# Edits to a minibinder against a bacterial PepSY domain-containing protein

A lone tryptophan marked the binding site on the target, a bacterial PepSY domain-containing protein. The site combined an exposed strand edge with a largely hydrophobic helical surface, and the starting design against it was a 94-residue minibinder.

Target sequence: MPAISTADIMQDDIAVSIARALTVANKRARALGIDVLHSLITVTQRSSNGDTFWRINYGSKDYVGKRGGDLIIEIDQSNASIIQELWGQ

Starting binder sequence: DEPDVIIILYIKDDDSGSDFVITWWFEEEDILYIYITVTDKNGNVSTALIRITIDDDSVDIEYDNDDDLDIAAEVEIDDDGDVFVFIIVIDKNQ

Predicted starting complex, target first:
Amino acid sequence: MPAISTADIMQDDIAVSIARALTVANKRARALGIDVLHSLITVTQRSSNGDTFWRINYGSKDYVGKRGGDLIIEIDQSNASIIQELWGQ
Amino acid sequence: DEPDVIIILYIKDDDSGSDFVITWWFEEEDILYIYITVTDKNGNVSTALIRITIDDDSVDIEYDNDDDLDIAAEVEIDDDGDVFVFIIVIDKNQ
């Protein structure tokens, strides 16, 4: 079992980027009426033409599956700006 | 206002081009499940499930992961009640 050092993890650019994206996305999702605490939240790393994005999906755990109606927020990996907000699949 | 869950994930072979997906949710207000999928450049998929039970002043962490992953987590809860989960994942196939 690997030893965990939070200081080592906080030096990793990808790990810090995910944390920043979640902070931004959760604030926006709450403003849009999402019960963030009780959502099924999925984070996926995406790439498009050399640009890297986080796709954060807010779903209902009462809907196990890939149904529409979920909120999707895409966050620029480098600056944590919201690129796109989508509903459903 | 509401407590957040912030996940800081470190995969220790990220030079290999592995992709990952992280899904989490709460059950019964005090059990946090985190499900992690790691897909390597050849399309091999490895999974891990982490169950975190948060009880007042204590945290219990349980793991259920594929044999090709080593996984460890640590949880910090700040003064605002936000939950920070620090996760390291080692893919032994790489």

That tryptophan, target Trp54, met binder Phe20 on strand 3, the strand that paired with the target's backbone at Ile41 and Val43. Binder strand 1, the loop after it and strand 8 covered the target's helices and N-terminal segment.

All structures and binding outcomes described here were computed, and none was measured. A script chose the edits, and each variant was compared with the parent sequence, meaning the best design up to that point. Edits always refer to binder residues.

## 1. Glu29Asp and Ile88Asn

Together, Glu29Asp and Ile88Asn were predicted to be neutral, and the starting design remained the parent sequence. In the loop after strand 3, the shorter Asp29 kept a hydrogen bond to target His38 but no longer packed against it. On strand 8, Ile88 had rested on target Pro2 and Ile4, whereas Asn88 only grazed Ile4. These packing contacts appeared to be dispensable.

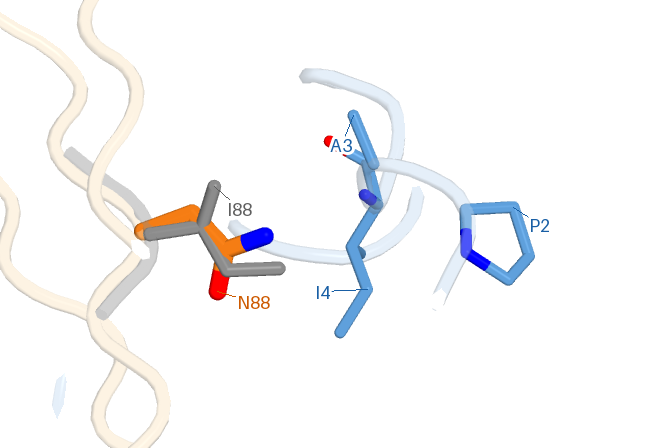
Ile88Asn is shown beside target Pro2, Ala3 and Ile4, with the old side chain in gray, the new one in orange and target residues in blue. The close-ups each come from a single predicted structure, whose polar contacts are dashed; the description keeps to bonds found in a majority of the models.

## 2. Val21Asp and Glu27Asp

The combination of Val21Asp and Glu27Asp was predicted to be deleterious and was dropped. Both strand 3 residues had made only marginal contact, Val21 with target Thr42, Val43 and Thr44, and Glu27 with target Lys61. The variant could not be placed reliably on the target. The old contacts explained little, although aspartate favors β-structure poorly and may have unsettled the pairing strand.

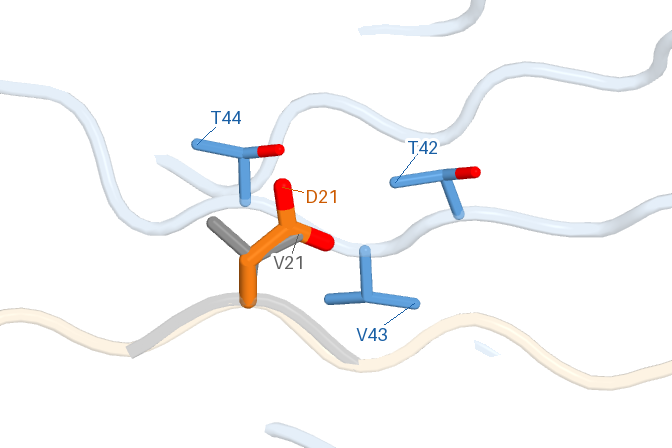
Val21Asp is shown with target Thr42, Val43 and Thr44.

## 3. Glu74Arg and Phe86Asn

Glu74Arg with Phe86Asn was predicted to be strongly deleterious. Glu74, on strand 7, had only brushed target Ile4 and Thr6, but Phe86, on strand 8, had covered target Thr6, Ile9 and Met10. No dependable binding arrangement emerged. A small amide would cover this mostly nonpolar helical patch poorly, though the charge reversal at position 74 could also have contributed.

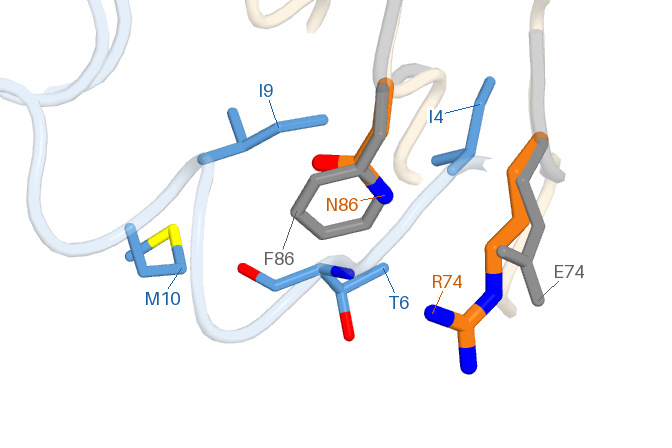
Phe86Asn and Glu74Arg are overlaid on the parent's pose near target Ile4, Thr6, Ile9 and Met10.

## 4. Ala73Gln and Ile88Val

A strongly deleterious effect was predicted for Ala73Gln and Ile88Val. Ala73, on strand 7, had scarcely reached target Ile4, while Ile88 had packed against target Pro2 and Ile4. The variant's position on the target was uncertain. Because variant 1 had tolerated a more drastic change at position 88, suspicion fell on the larger glutamine at 73, but that edit was not tested alone.

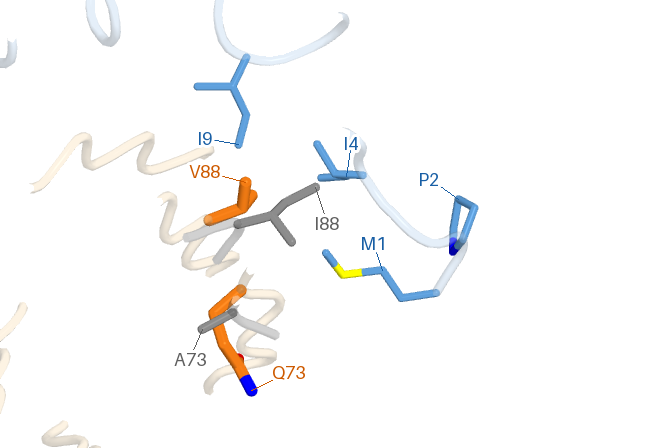
Ile88Val and Ala73Gln are shown with target Met1, Pro2, Ile4 and Ile9.

## 5. Asp4Gln and Ile22Asn

The variant carrying Asp4Gln and Ile22Asn was predicted to be deleterious. Asp4, on strand 1, had formed a salt bridge with target Arg30, and Ile22, on strand 3, had shared a backbone hydrogen bond with target Val43. The new contacts could not be assigned with confidence. Uncharged glutamine cannot sustain a salt bridge, and asparagine supports a strand less well than isoleucine, so either edit could have been responsible.

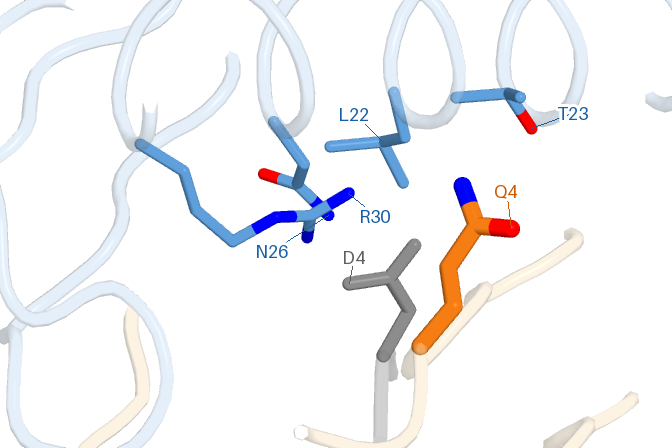
Asp4Gln is overlaid on the parent's pose near target Leu22, Thr23, Asn26 and Arg30.

## 6. Phe20Met and Ile22His

Phe20Met and Ile22His, both on strand 3, were predicted to be strongly deleterious. The ring of Phe20 had lain against target Ile18 and Trp54, close to the backbone pairing of binder Ile22. The variant yielded no trustworthy complex. Flexible methionine may have replaced the flat ring poorly, and histidine removed a β-branched residue that probably helped keep the strand extended.

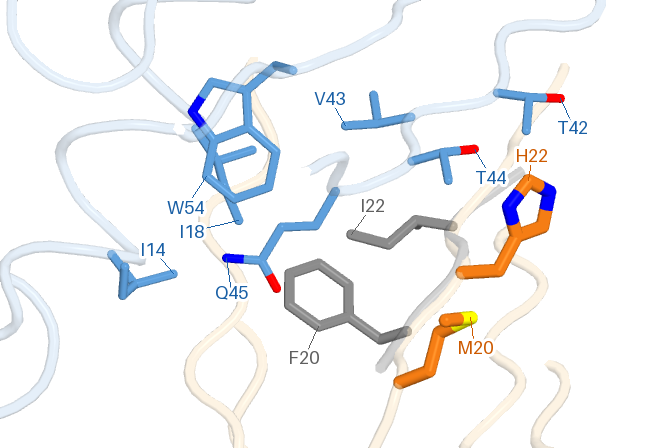
Phe20Met and Ile22His are overlaid on the parent's pose among target residues including Ile14, Ile18, Val43 and Trp54.

## 7. Ile8Tyr and Ile22His

For Ile8Tyr combined with Ile22His, the prediction was strongly deleterious. Loop residue Ile8 had nestled among target Ile9, Met10, Ala15 and Ala19, where a long phenolic side chain may not have fitted. With no reliable placement of the variant, this remained conjecture, and the histidine shared with variant 6 could equally have explained the result.

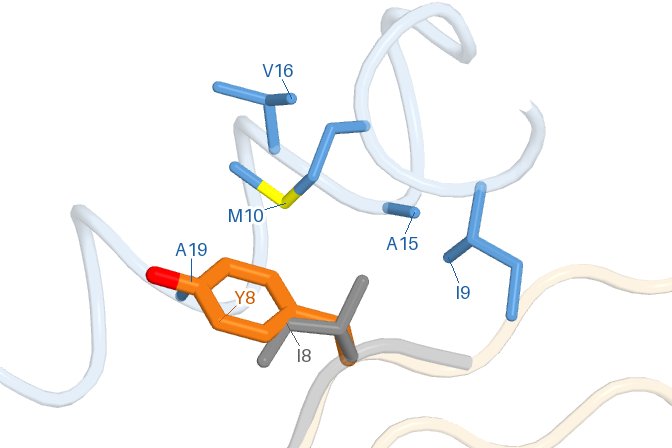
Ile8Tyr is overlaid on the parent's pose near target Ile9, Met10, Ala15, Val16 and Ala19.

## 8. Ile22Asn and Glu76Thr

Pairing Ile22Asn with Glu76Thr was predicted to be strongly deleterious. Glu76, on strand 7, had made only glancing contact with target Thr6, and the variant again lacked a well-defined binding mode. Every variant that replaced Ile22 had fared worse, whatever the accompanying edit. This suggested that the backbone bond to target Val43 depended on a strand-favoring side chain.

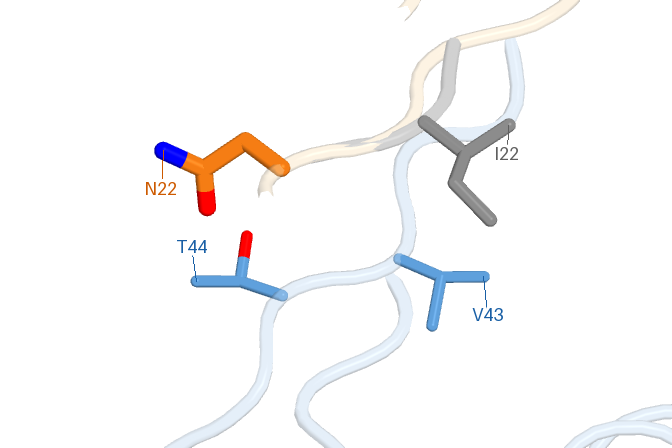
Ile22Asn is overlaid on the parent's pose beside target Val43 and Thr44.

## 9. Pro3Ile and Trp24Phe

Pro3Ile and Trp24Phe were predicted to be strongly beneficial, and both entered the parent sequence. Loop residue Pro3 had hardly touched target Leu37, whereas Ile3 packed against it and made a backbone hydrogen bond to target Arg30. Neighboring binder Asp4 gained a hydrogen bond to target Asn26.

On strand 3, Phe24 retained the tryptophan's packing on target Leu22 and Ile41 and its backbone bond to Ile41, but gave up contact with Val43. Binder Phe86 also lost contact with target Ile9. Removing proline may have let the binder's N-terminus settle against the helix, and the smaller ring may have fitted better between helix and strand. The two contributions could not be separated.

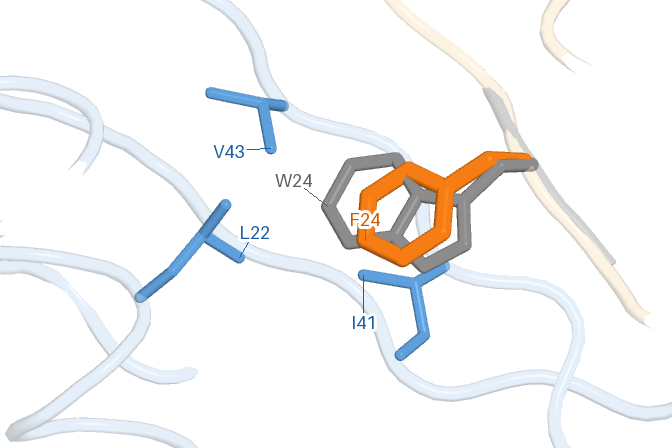
Trp24Phe is shown with target Leu22, Ile41 and Val43.

## 10. Ile6Ser and Phe86Met

Against the new parent sequence, Ile6Ser and Phe86Met were predicted to be strongly deleterious. Ile6, on strand 1, had packed against target Ala19, Leu22 and Thr23, but Ser6 only skimmed Ala19 and Thr23. Met86 touched target Thr6 and Ile9, where the ring had covered Thr6 and Met10.

Binder Ile7, Leu9 and Tyr10 gained contacts, while Asp4 lost its bond to target Asn26 and Ile8 its packing on target Ile9. The segment seemed to have shifted without making up for the lost hydrophobic cover.

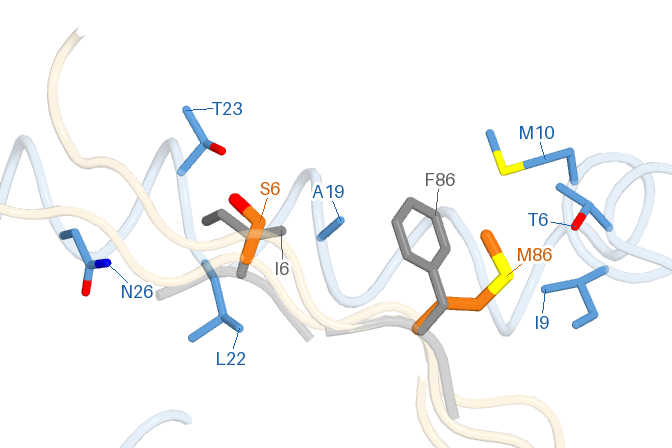
Phe86Met and Ile6Ser are shown with target residues including Thr6, Ile9, Met10, Ala19, Leu22 and Thr23.

## 11. Ile7Asp and Phe86His

Introducing Ile7Asp and Phe86His was predicted to be strongly deleterious. Loop position 7 exchanged packing on target Leu22 for a hydrogen bond to Thr23, and His86 leaned on target Ile9 instead of Thr6 and Met10. The hydrogen bonds from binder Ile3 and Asp4 to target Arg30 and Asn26 disappeared, as did the packing of binder Ile6 on target Ala19. Both edits brought polar groups to largely nonpolar surfaces, probably at a cost the new bond could not repay.

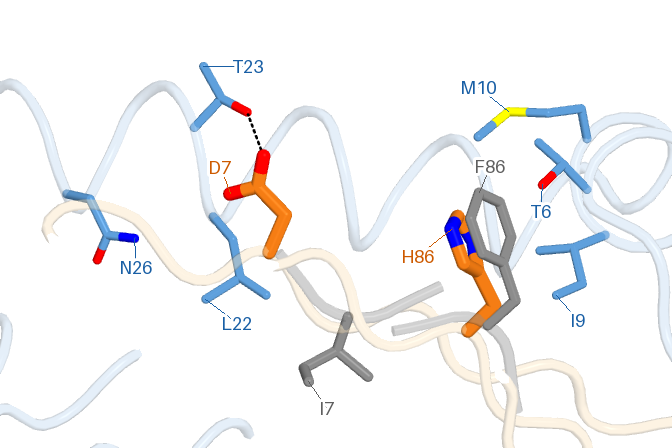
Ile7Asp and Phe86His are shown with target Thr6, Ile9, Met10, Leu22, Thr23 and Asn26.

## 12. Val21Phe and Glu74Gln

The predicted effect of Val21Phe and Glu74Gln was strongly deleterious. Phe21 packed against target Thr44, which valine had only grazed, and Gln74 preserved the contact with target Ile4. These local contacts did not explain the outcome. Farther away, binder Asp4 lost its bond to target Asn26 and binder Ile7 left target Leu22, possibly reflecting a change in how the binder sat.

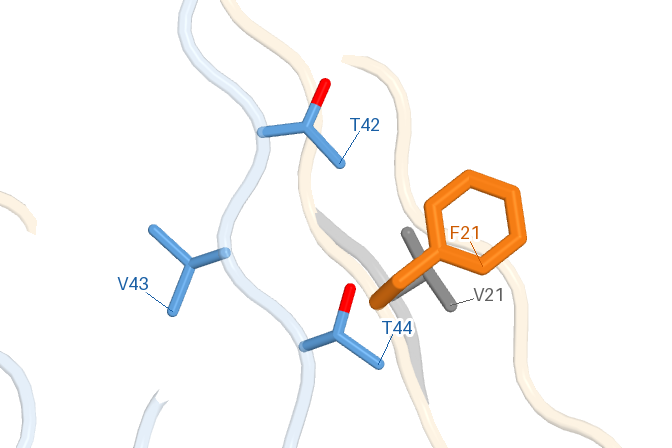
Val21Phe is shown beside target Thr42, Val43 and Thr44.

## 13. Asp4Gln and Phe24Trp

Asp4Gln and the reversion Phe24Trp were predicted to be strongly deleterious. Gln4 lost both the salt bridge to target Arg30 and the hydrogen bond to Asn26. Trp24 regained contact with target Val43, and binder Phe20, Ile22 and Phe86 also added packing. The result was consistent with a preference for aspartate at 4, phenylalanine at 24 or both, which the extra packing did not outweigh.

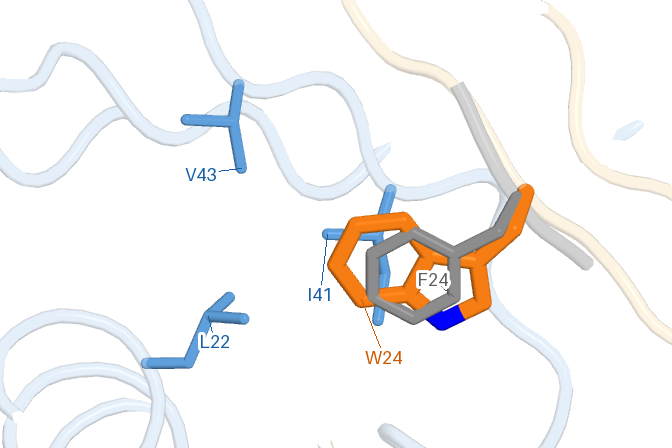
Phe24Trp is shown with target Leu22, Ile41 and Val43.

## 14. Phe24Leu and Ile88Met

Phe24Leu together with Ile88Met was predicted to be strongly deleterious. Leu24 kept the backbone bond and packing with target Ile41 but no longer reached target Leu22. Met88 held on to target Ile4 and lost Ile9. New contacts from binder Val5 and Trp25 apparently did not compensate. Given the earlier tolerance at position 88, the likelier cause was the loss of a ring spanning the target's helix and strand.

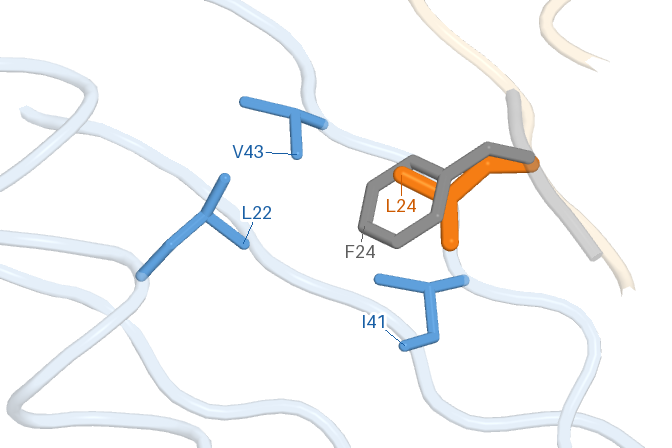
Phe24Leu is shown beside target Leu22, Ile41 and Val43.

## 15. Ile8Pro and Ile90Leu

A beneficial effect was predicted for Ile8Pro and Ile90Leu, and both were carried forward. Pro8 stayed against target Met10 and Ala15 but released Ile9. On strand 8, Leu90 made no consistent contact, whereas isoleucine had touched target Pro2. Binder Asp70 and Phe86 gained packing on target Met1 and Ile9, respectively, and binder Ile7 left target Leu22. Since both edited positions lost contacts, the gain may have come from proline stiffening the loop or from the adjustments elsewhere.

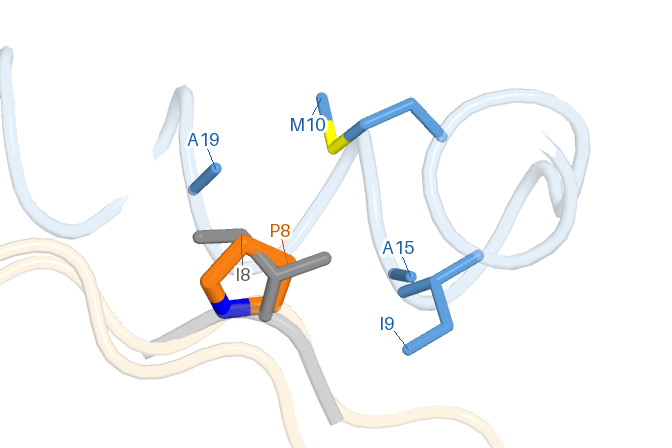
Ile8Pro is shown with target Ile9, Met10, Ala15 and Ala19.

## 16. Pro8Ile and Ala72Tyr

Relative to the updated parent sequence, Pro8Ile and Ala72Tyr were predicted to be deleterious. Ile8 added target Ile9 and Ala19 to the contacts proline had made. On strand 7, Tyr72 packed against target Met1, which alanine had scarcely reached. However, binder Phe20, Glu29 and Glu74 lost packing on target Ile14, His38 and Ile4, respectively. This fitted a preference for proline at 8, although the tyrosine could also have been at fault.

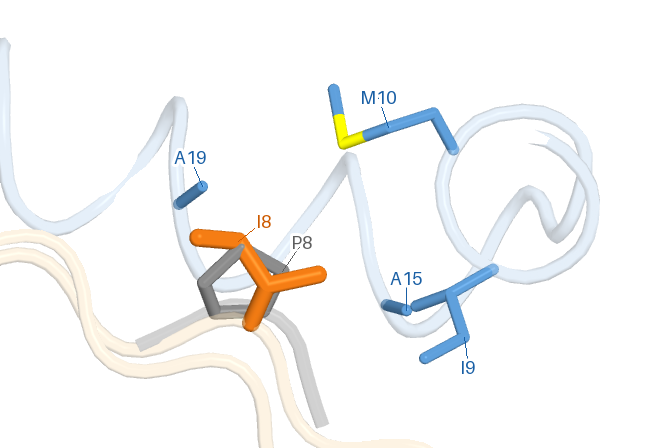
Pro8Ile is shown among target Ile9, Met10, Ala15 and Ala19.

## 17. Glu2Pro and Ile88Glu

Glu2Pro and Ile88Glu were predicted to be neutral and were not retained. In the binder's N-terminal loop, proline rested on target Arg30 as glutamate had. Glu88 kept contact with target Ile4 but lost target Pro2, and binder Asp4 gained packing on target Asn26. As in variant 1, position 88 appeared to accept a polar residue.

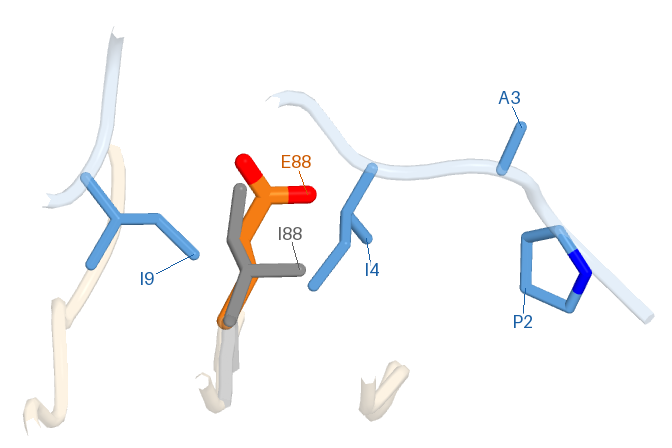
Ile88Glu is shown with target Pro2, Ala3, Ile4 and Ile9.

## The final design and the target's preferences

The best design was variant 15, which carried Pro3Ile, Ile8Pro, Trp24Phe and Ile90Leu. It was predicted to be far better than the starting design, and its interface was modelled with confidence.

Final binder sequence: DEIDVIIPLYIKDDDSGSDFVITFWFEEEDILYIYITVTDKNGNVSTALIRITIDDDSVDIEYDNDDDLDIAAEVEIDDDGDVFVFIIVLDKNQ

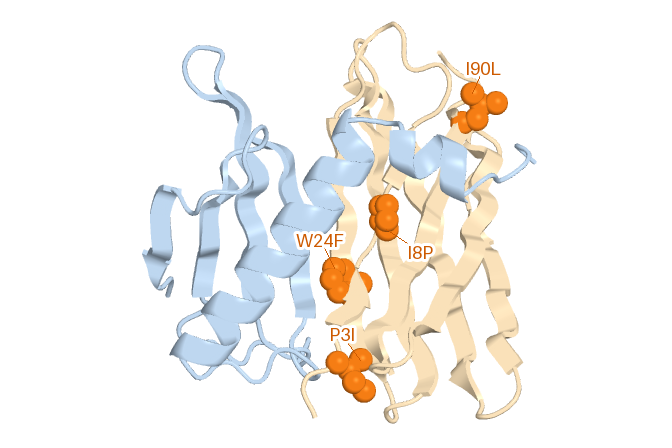
The final complex is shown with the target in pale blue, the binder in pale orange and the side chains that differ from the start as orange spheres.

Because edits always came in pairs, the preferences at single positions were inferred. The predictions favored a binder strand paired with target Ile41 and Val43, carrying a strand-forming isoleucine at 22 between two aromatic rings. Binder Phe20 met target Ile14, Ile18 and Trp54, and binder Phe24 bridged target Leu22 and Ile41.

Along the helices, they favored an aliphatic residue at binder position 6 against target Ala19, Leu22 and Thr23, a compact proline at 8 against target Met10 and Ala15, and phenylalanine at 86 over target Thr6, Ile9 and Met10. At the polar end of the site, they favored isoleucine over proline at 3 and an aspartate at 4 to engage target Asn26 and Arg30.

Binder positions 2, 29 and 88 tolerated some change. The predictions disfavored variants that put polar residues at 6, 7, 22 or 86, aspartate or phenylalanine at 21, tyrosine at 8 or glutamine at 73, and those that removed the charge at 4 or the rings at 20, 24 and 86.